# Side-chain swaps in a minibinder against a bacterial nucleotidyltransferase domain

A phenylalanine projecting from a helix was the landmark of the binding site, with leucines beside it and acidic residues farther along. It belonged to the target, a polymerase beta nucleotidyltransferase domain-containing protein from Pseudomonadota. All structures and binding outcomes described here were computational estimates, and none was measured.

Target sequence: MIGLEAAAAQRIKADAPFGLSARAFALLCGVFSNYPAVDRAIVYGSRAKGNYRNGSDIDIALEGCSLTFDDLLRIETALDDLMLPWSIDLSLLSCIDNPALLDHIARVGKPLWVREEKDAGKSHL

Starting design, an 85-residue minibinder: MTAEQFRILKLAAQAMKAEARKIWENNPGFRKDGRYKIRLLRFDTKTNTLYGRMVTENGRRFADMRVTVTGDEPSVEAKLYSVNQ

Predicted starting complex, target first:
Amino acid sequence: MIGLEAAAAQRIKADAPFGLSARAFALLCGVFSNYPAVDRAIVYGSRAKGNYRNGSDIDIALEGCSLTFDDLLRIETALDDLMLPWSIDLSLLSCIDNPALLDHIARVGKPLWVREEKDAGKSHL
Amino acid sequence: MTAEQFRILKLAAQAMKAEARKIWENNPGFRKDGRYKIRLLRFDTKTNTLYGRMVTENGRRFADMRVTVTGDEPSVEAKLYSVNQ
Repeated sequence: MIGLEAAAAQRIKADAPFGLSARAFALLCGVFSNYPAVDRAIVYGSRAKGNYRNGSDIDIALEGCSLTFDDLLRIETALDDLMLPWSIDLSLLSCIDNPALLDHIARVGKPLWVREEKDAGKSHL
Repeated sequence: MTAEQFRILKLAAQAMKAEARKIWENNPGFRKDGRYKIRLLRFDTKTNTLYGRMVTENGRRFADMRVTVTGDEPSVEAKLYSVNQ
């Protein structure tokens, strides 16, 4: 039986990833994959619940204990550089202190991108 | 980083984006190069200042920007470069 990575990939495809085209989804994942300090990118809000409107923002919470301000600035720049038709609202999960928002993310959050195991060839020493 | 530092960064980034749009709309000489992008360069936690740069789609620099947040109020400063004609 294929492990979690294959199941996660199939689930993401089958869910018409958050109302994003396959191209937009791949572009977002590409950005996060370039930053080793990012462990997970979690979509929340209307895109995670499925009740978004056309043009709704994409709310994303990042997980990564090693994330720095420099990482965040470069990620924001890379996301802006994609020229996508939607605004991306990027939060750092460890910096969220609003209990209602944390509860919402815990209840409805869905991974858009998850860093694979260390032997996947993207590890910096 | 702290939740407060991250909140300030988001306020500053939002203000920088809003001002960049105004600069772009008010300076048609720069718009001949298509669209613009914003590059975020540095965030100084001692002064709560975000530094960024507007560039054209082909990479020509046309504005340096900084946003300083005092309290919850962002203050944006921009320096435009000359268009070589």

That phenylalanine, target F69, was surrounded by binder M1, Q5, L9, F43 and T45. The binder's first helix also placed F6 against target L72, S91, L92 and C95, and paired K10 with target D89. Its first strand made backbone hydrogen bonds from I38 and L40 to target D80 and T77, respectively. In each trial a script made one or more swaps in the binder, working from the best design so far, here called the baseline.

## Trial 1: K17W+L40M

By the model's reckoning, the K17W+L40M variant was a far weaker binder than the starting design, which remained the baseline. Binder K17, in the first helix, had only grazed target E76, whereas L40 had rested against target L73 and E76. The variant could not be placed reliably on the target, and the effects of the bulky tryptophan and the flexible methionine could not be separated.

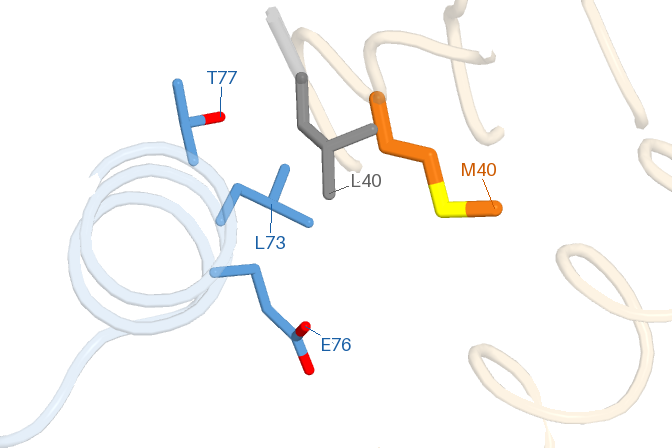
Binder L40M beside target L73, E76 and T77, with the old side chain in gray, the new one in orange and target residues in blue. Here and below, any dashes link polar atoms that lie close in one sampled model; a bond that most other predictions lack is treated as absent in the text.

## Trial 2: L9Y+R35F

The change was L9Y+R35F, and the predicted effect was a much looser hold, so it was discarded. Binder L9 had lain against target F69 and L73, and the loop residue R35 against target M83. Both swaps introduced aromatic rings, but without a dependable model of the complex this trial alone implicated neither in particular.

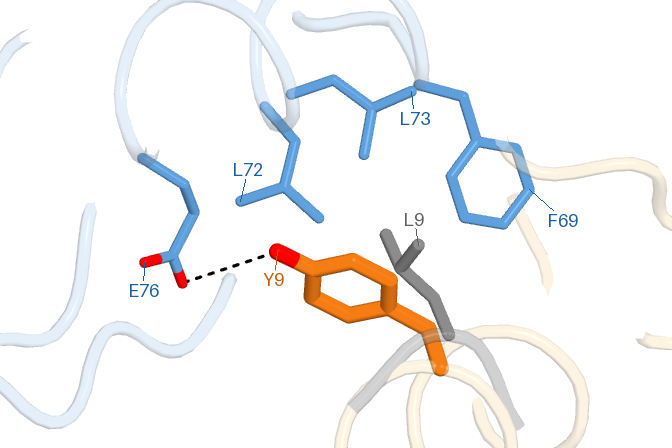
Binder L9Y with target F69, L72, L73 and E76.

## Trial 3: Q5F+L40K

When Q5F+L40K was introduced into the baseline, computed binding declined sharply, and the pair was dropped. Binder Q5 had contacted target F69, and L40 had covered target L73 and E76. No convincing bound arrangement emerged. A lysine charge beside the target leucine may have been costly despite the nearby glutamate, although Q5F could also have been responsible.

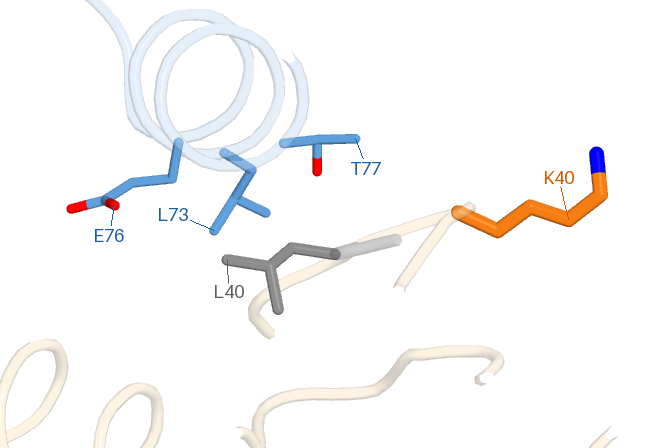
Binder L40K, overlaid on the earlier design's pose, with target L73, E76 and T77.

## Trial 4: L9Y

As for L9Y alone, predicted binding got better, and the variant became the baseline. Like the leucine, binder Y9 lay against target F69 and L73, and its broader ring plausibly covered this hydrophobic patch more fully. The result also pointed to R35F as the damaging swap in trial 2, at least alongside Y9.

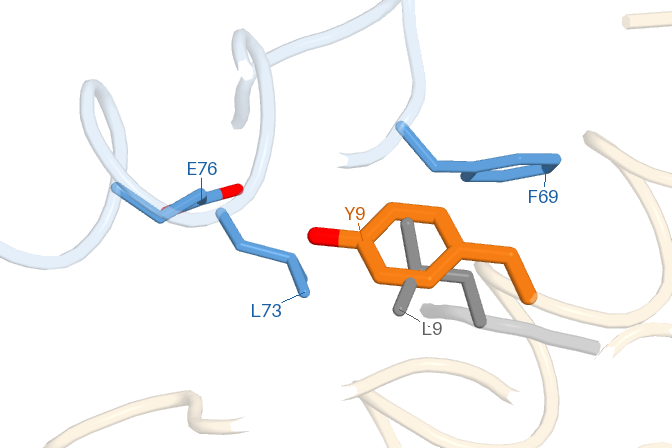
Binder L9Y with target F69, L73 and E76.

## Trial 5: F6R

The model rated the F6R variant a far weaker binder than the baseline, and it was set aside. Binder F6 had nestled among target L72, S91, L92 and C95, whereas the arginine variant had no trustworthy placement. This largely nonpolar surface probably could not compensate for stripping water from a charged side chain.

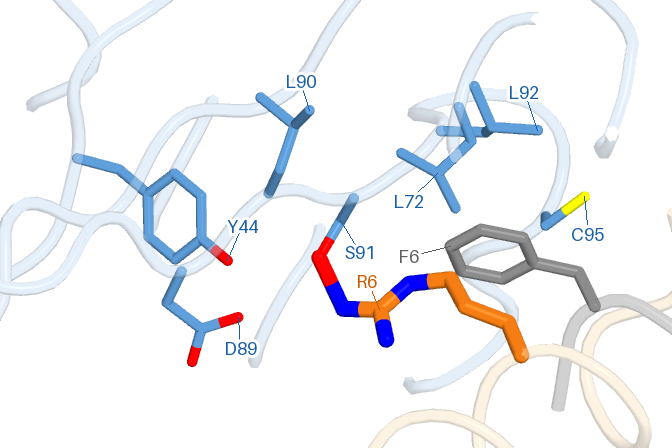
Binder F6R with target Y44, L72, D89, L90, S91, L92 and C95.

## Trial 6: M1W+T2Q

With M1W+T2Q, the modelled hold became much looser, and neither swap was kept. At the binder's N-terminus, M1 had reached target T68, F69, L72, L92 and C95, but W1 merely brushed F69 and C95. Binder Q2 lost the threonine's faint contact with target C95. The rigid indole may have fitted poorly where methionine could bend, and a new hydrogen bond from binder Y9 to target E76 did not offset the losses.

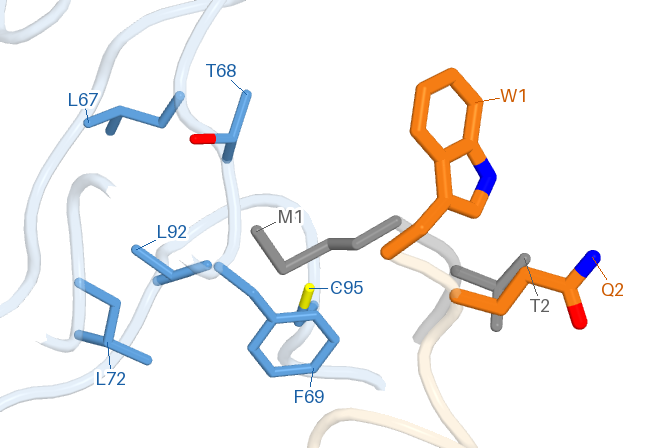
Binder M1W+T2Q with target L67, T68, F69, L72, L92 and C95.

## Trial 7: M1L+L41N

When M1L+L41N was introduced, predicted binding declined, and the baseline stood. Binder L1 retained the methionine's partners except target L72, while strand position 41 only skimmed target L73 as either residue. Leucine's shorter reach or asparagine's lower strand propensity might have accounted for the decline.

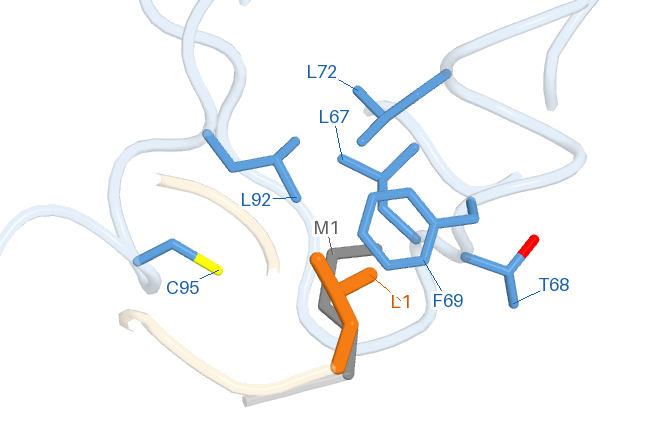
Binder M1L with target L67, T68, F69, L72, L92 and C95.

## Trial 8: L40S

In the case of L40S, computed binding got far worse, and the swap was rejected. Binder L40 had pressed against target L73 and E76 and hydrogen-bonded through its backbone to target T77. Serine kept only glancing contact with L73 and T77. Since even the backbone bond disappeared, the leucine side chain probably helped seat the strand as well as covering nonpolar surface.

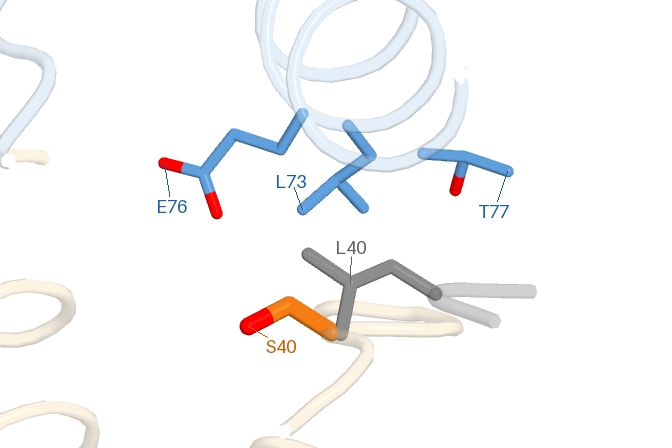
Binder L40S with target L73, E76 and T77.

## Trial 9: M1P+A3P

By the model's reckoning, M1P+A3P made a stronger binder, and both prolines entered the baseline. Binder P1 held target T68, F69 and L92 but gave up L72 and C95. P3 kept the alanine's contact with target C95 and added D97, while binder Y9 gained a hydrogen bond to target E76. Proline is often tolerated at the start of a helix, and these rings may have stiffened the terminus while supplying compact nonpolar surface. Neither could be credited alone.

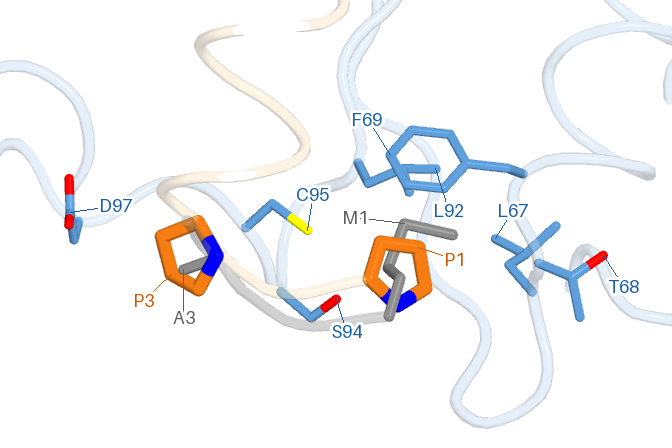
Binder M1P+A3P with target L67, T68, F69, L92, S94, C95 and D97.

## Trial 10: D33Q+T45V

The change was D33Q+T45V, and the predicted hold was neither appreciably tighter nor looser, so the baseline was retained. Binder position 33, in the second helix, had no lasting target contact before or after. In a binder loop, V45 met target F69 as the similarly shaped threonine had, suggesting that the hydroxyl mattered little.

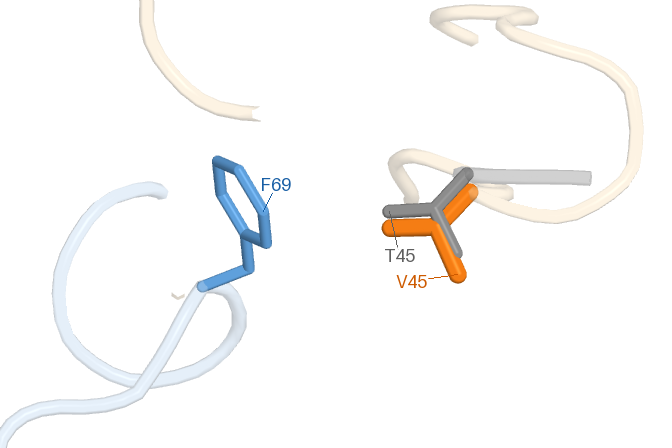
Binder T45V with target F69.

## Trial 11: P1S+P3D

When P1S+P3D was introduced, modelled binding fell steeply, and the prolines stayed. Binder P1 had engaged target T68, F69 and L92, and P3 target C95 and D97, but the variant's position on the target was uncertain. Lost nonpolar surface, added flexibility and repulsion between the new aspartate and target D97 were all possible causes.

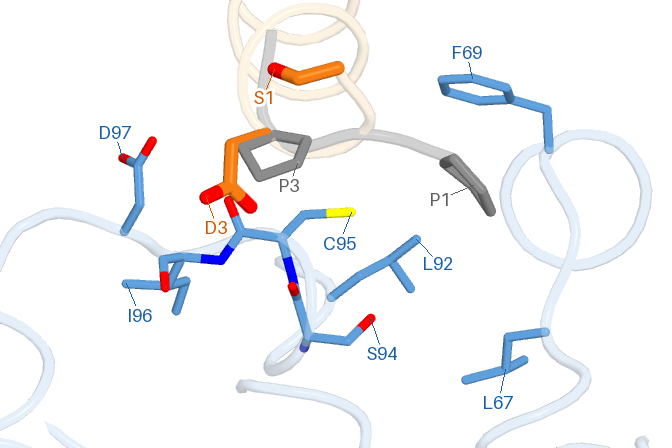
Binder P1S+P3D, overlaid on the earlier design's pose, with target residues including F69, L92, C95 and D97.

## Trial 12: K10R+R35F

As for K10R+R35F, predicted binding got far worse, and the pair was discarded. Binder K10 had formed a salt bridge with target D89 and a hydrogen bond to the backbone of target L90, while R35 had leaned on target M83. As in trial 2, no reliable complex was obtained. This deepened the suspicion on R35F and left open whether arginine could serve at position 10.

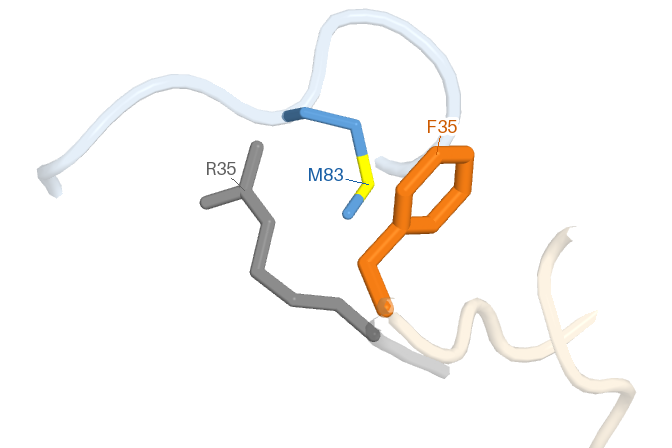
Binder R35F, overlaid on the earlier design's pose, with target M83.

## Trial 13: Y9L

The model judged the Y9L reversion a weaker binder than the baseline, so tyrosine remained. Binder Y9 had by then spanned target F69, L72 and L73 and hydrogen-bonded to E76. Leucine kept only F69 and L73, although binder F6 gained contact with target F69. In agreement with trial 4, the longer aromatic side chain appeared to suit this patch.

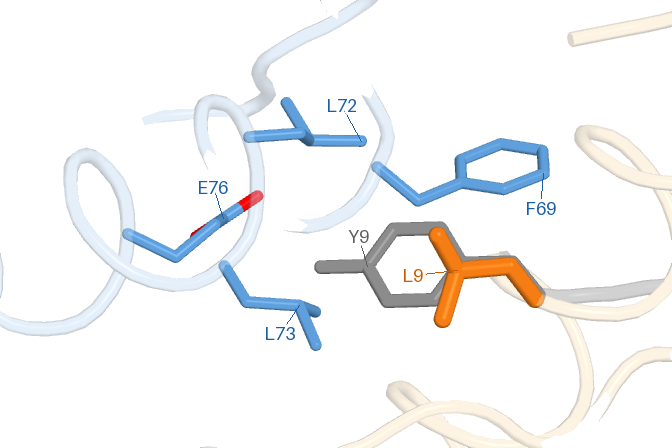
Binder Y9L with target F69, L72, L73 and E76.

## Trial 14: P1L+Y9I

With P1L+Y9I, the computed hold was much looser, and the baseline was unchanged. Binder L1 kept target T68 and F69 but lost L92, and I9 kept target F69 but lost L72, L73 and the bond to E76. Both replacements were hydrophobic, which suggested that shape and reach also mattered at one or both positions.

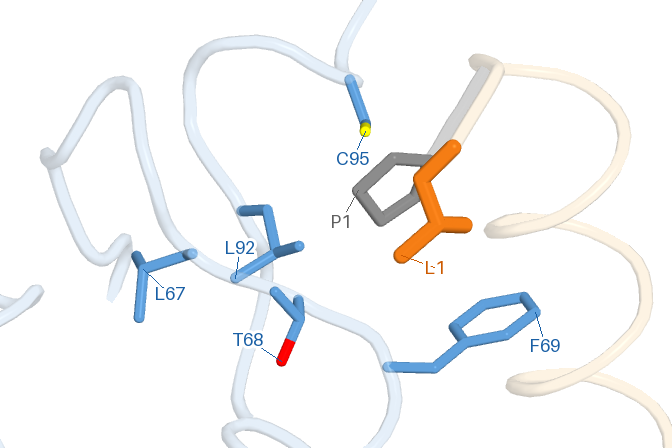
Binder P1L with target L67, T68, F69, L92 and C95.

## Trial 15: A13I+R42F

When A13I+R42F was introduced, predicted binding improved, and both swaps were carried forward. The contacts did not explain the gain. Binder position 13, in the first helix, had no persistent target partner as either residue, and strand position 42 still only grazed target L73. Binder P3 even lost its contact with target D97, and Y9 its hydrogen bond to target E76, so neither interaction seemed essential.

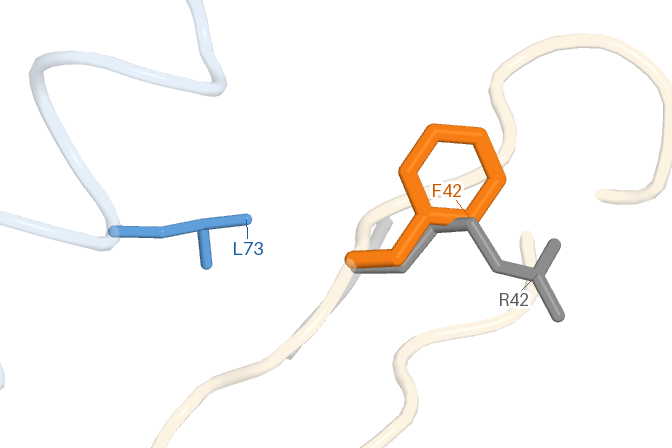
Binder R42F with target L73.

## Trial 16: Y9L+K37R

In the case of Y9L+K37R, modelled binding got worse, and the variant was dropped. Binder L9 again fell short of target L72. On the binder's strand, R37 preserved the lysine's salt bridge to target D81 and contact with M83, but not its close packing against D81. New contacts from binder F6 to target F69 and binder L50 to target L73 did not compensate. Given trial 13, Y9L may have sufficed to cause the loss.

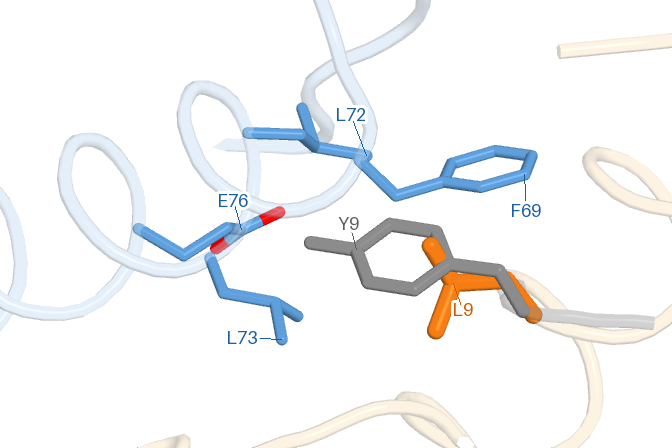
Binder Y9L with target F69, L72, L73 and E76.

## Trial 17: F6I

By the model's reckoning, the F6I variant was a weaker binder than the baseline, and phenylalanine was kept. Binder I6 still met target L92 and C95 and gained F69, but lost L72 and S91. A branched aliphatic side chain seemed a poorer match for this surface than a flat ring.

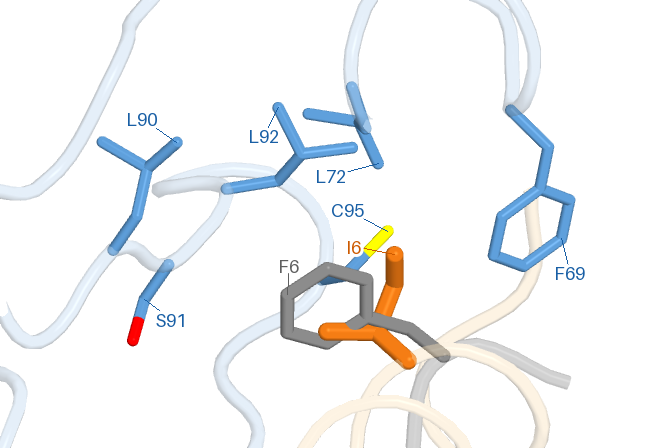
Binder F6I with target F69, L72, L90, S91, L92 and C95.

## Trial 18: F6H+R60K

The change was F6H+R60K, and the predicted hold was about the same, leaving the baseline in place. Binder H6 lost target L72, kept S91, L92 and C95, and added a hydrogen bond to the L92 backbone. Binder loop position 60 made no sustained target contact in either form. Histidine plausibly preserved the flat shape while trading some nonpolar contact for a polar one.

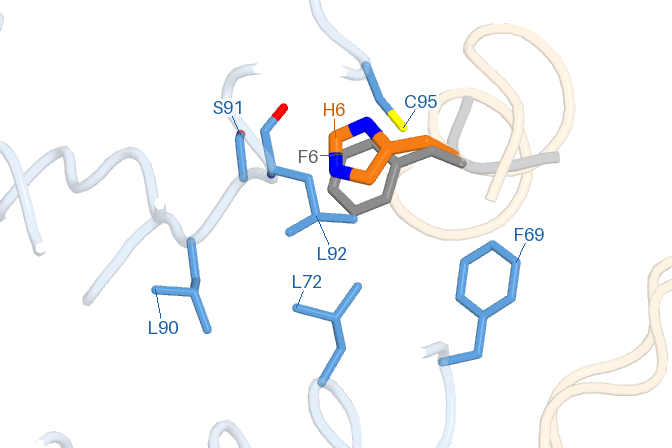
Binder F6H with target F69, L72, L90, S91, L92 and C95.

## What the predictions favored

The best design was that of trial 15, which carried M1P+A3P+L9Y+A13I+R42F. It had a confidently modelled interface and was predicted to bind far better than the starting design.

Final sequence: PTPEQFRIYKLAIQAMKAEARKIWENNPGFRKDGRYKIRLLFFDTKTNTLYGRMVTENGRRFADMRVTVTGDEPSVEAKLYSVNQ

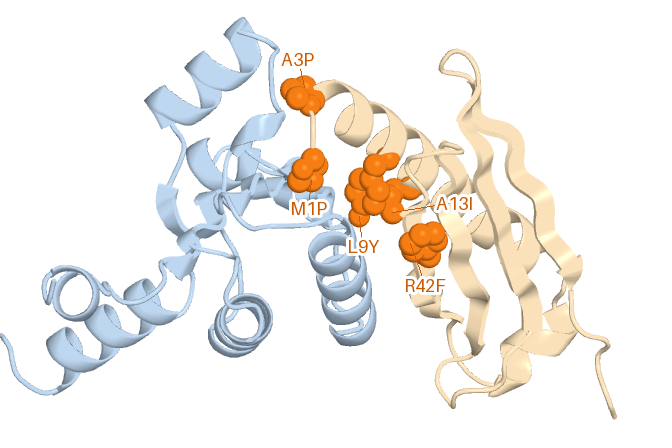
The whole final complex, with the target in pale blue, the binder in pale orange and side chains that differ from the start as orange spheres.

The predictions favored a binder that closely covered the hydrophobic surface formed by target F69, L72, L73 and L92. On the binder, this meant tyrosine at position 9, leucine at 40 and a flat ring at 6, where histidine appeared comparable to phenylalanine. Prolines at 1 and 3 were favored as a pair, as were I13 and F42, the latter pair for no evident interfacial reason. Binder Q5, F43 and either threonine or valine at 45 completed the enclosure of target F69.

Around this core, the favored design paired binder K10 with target D89, K17 with target E76, and K37 and R39 with target D81, while the strand backbone bonded to target T77 and D80. None of these charges was tested alone. The predictions argued against arginine or isoleucine at binder position 6, leucine at 9, serine at 40 and phenylalanine at 35. Tryptophan, leucine or serine at position 1, aspartate at 3, isoleucine at 9 and methionine or lysine at 40 also warranted caution, although each was seen only alongside another swap.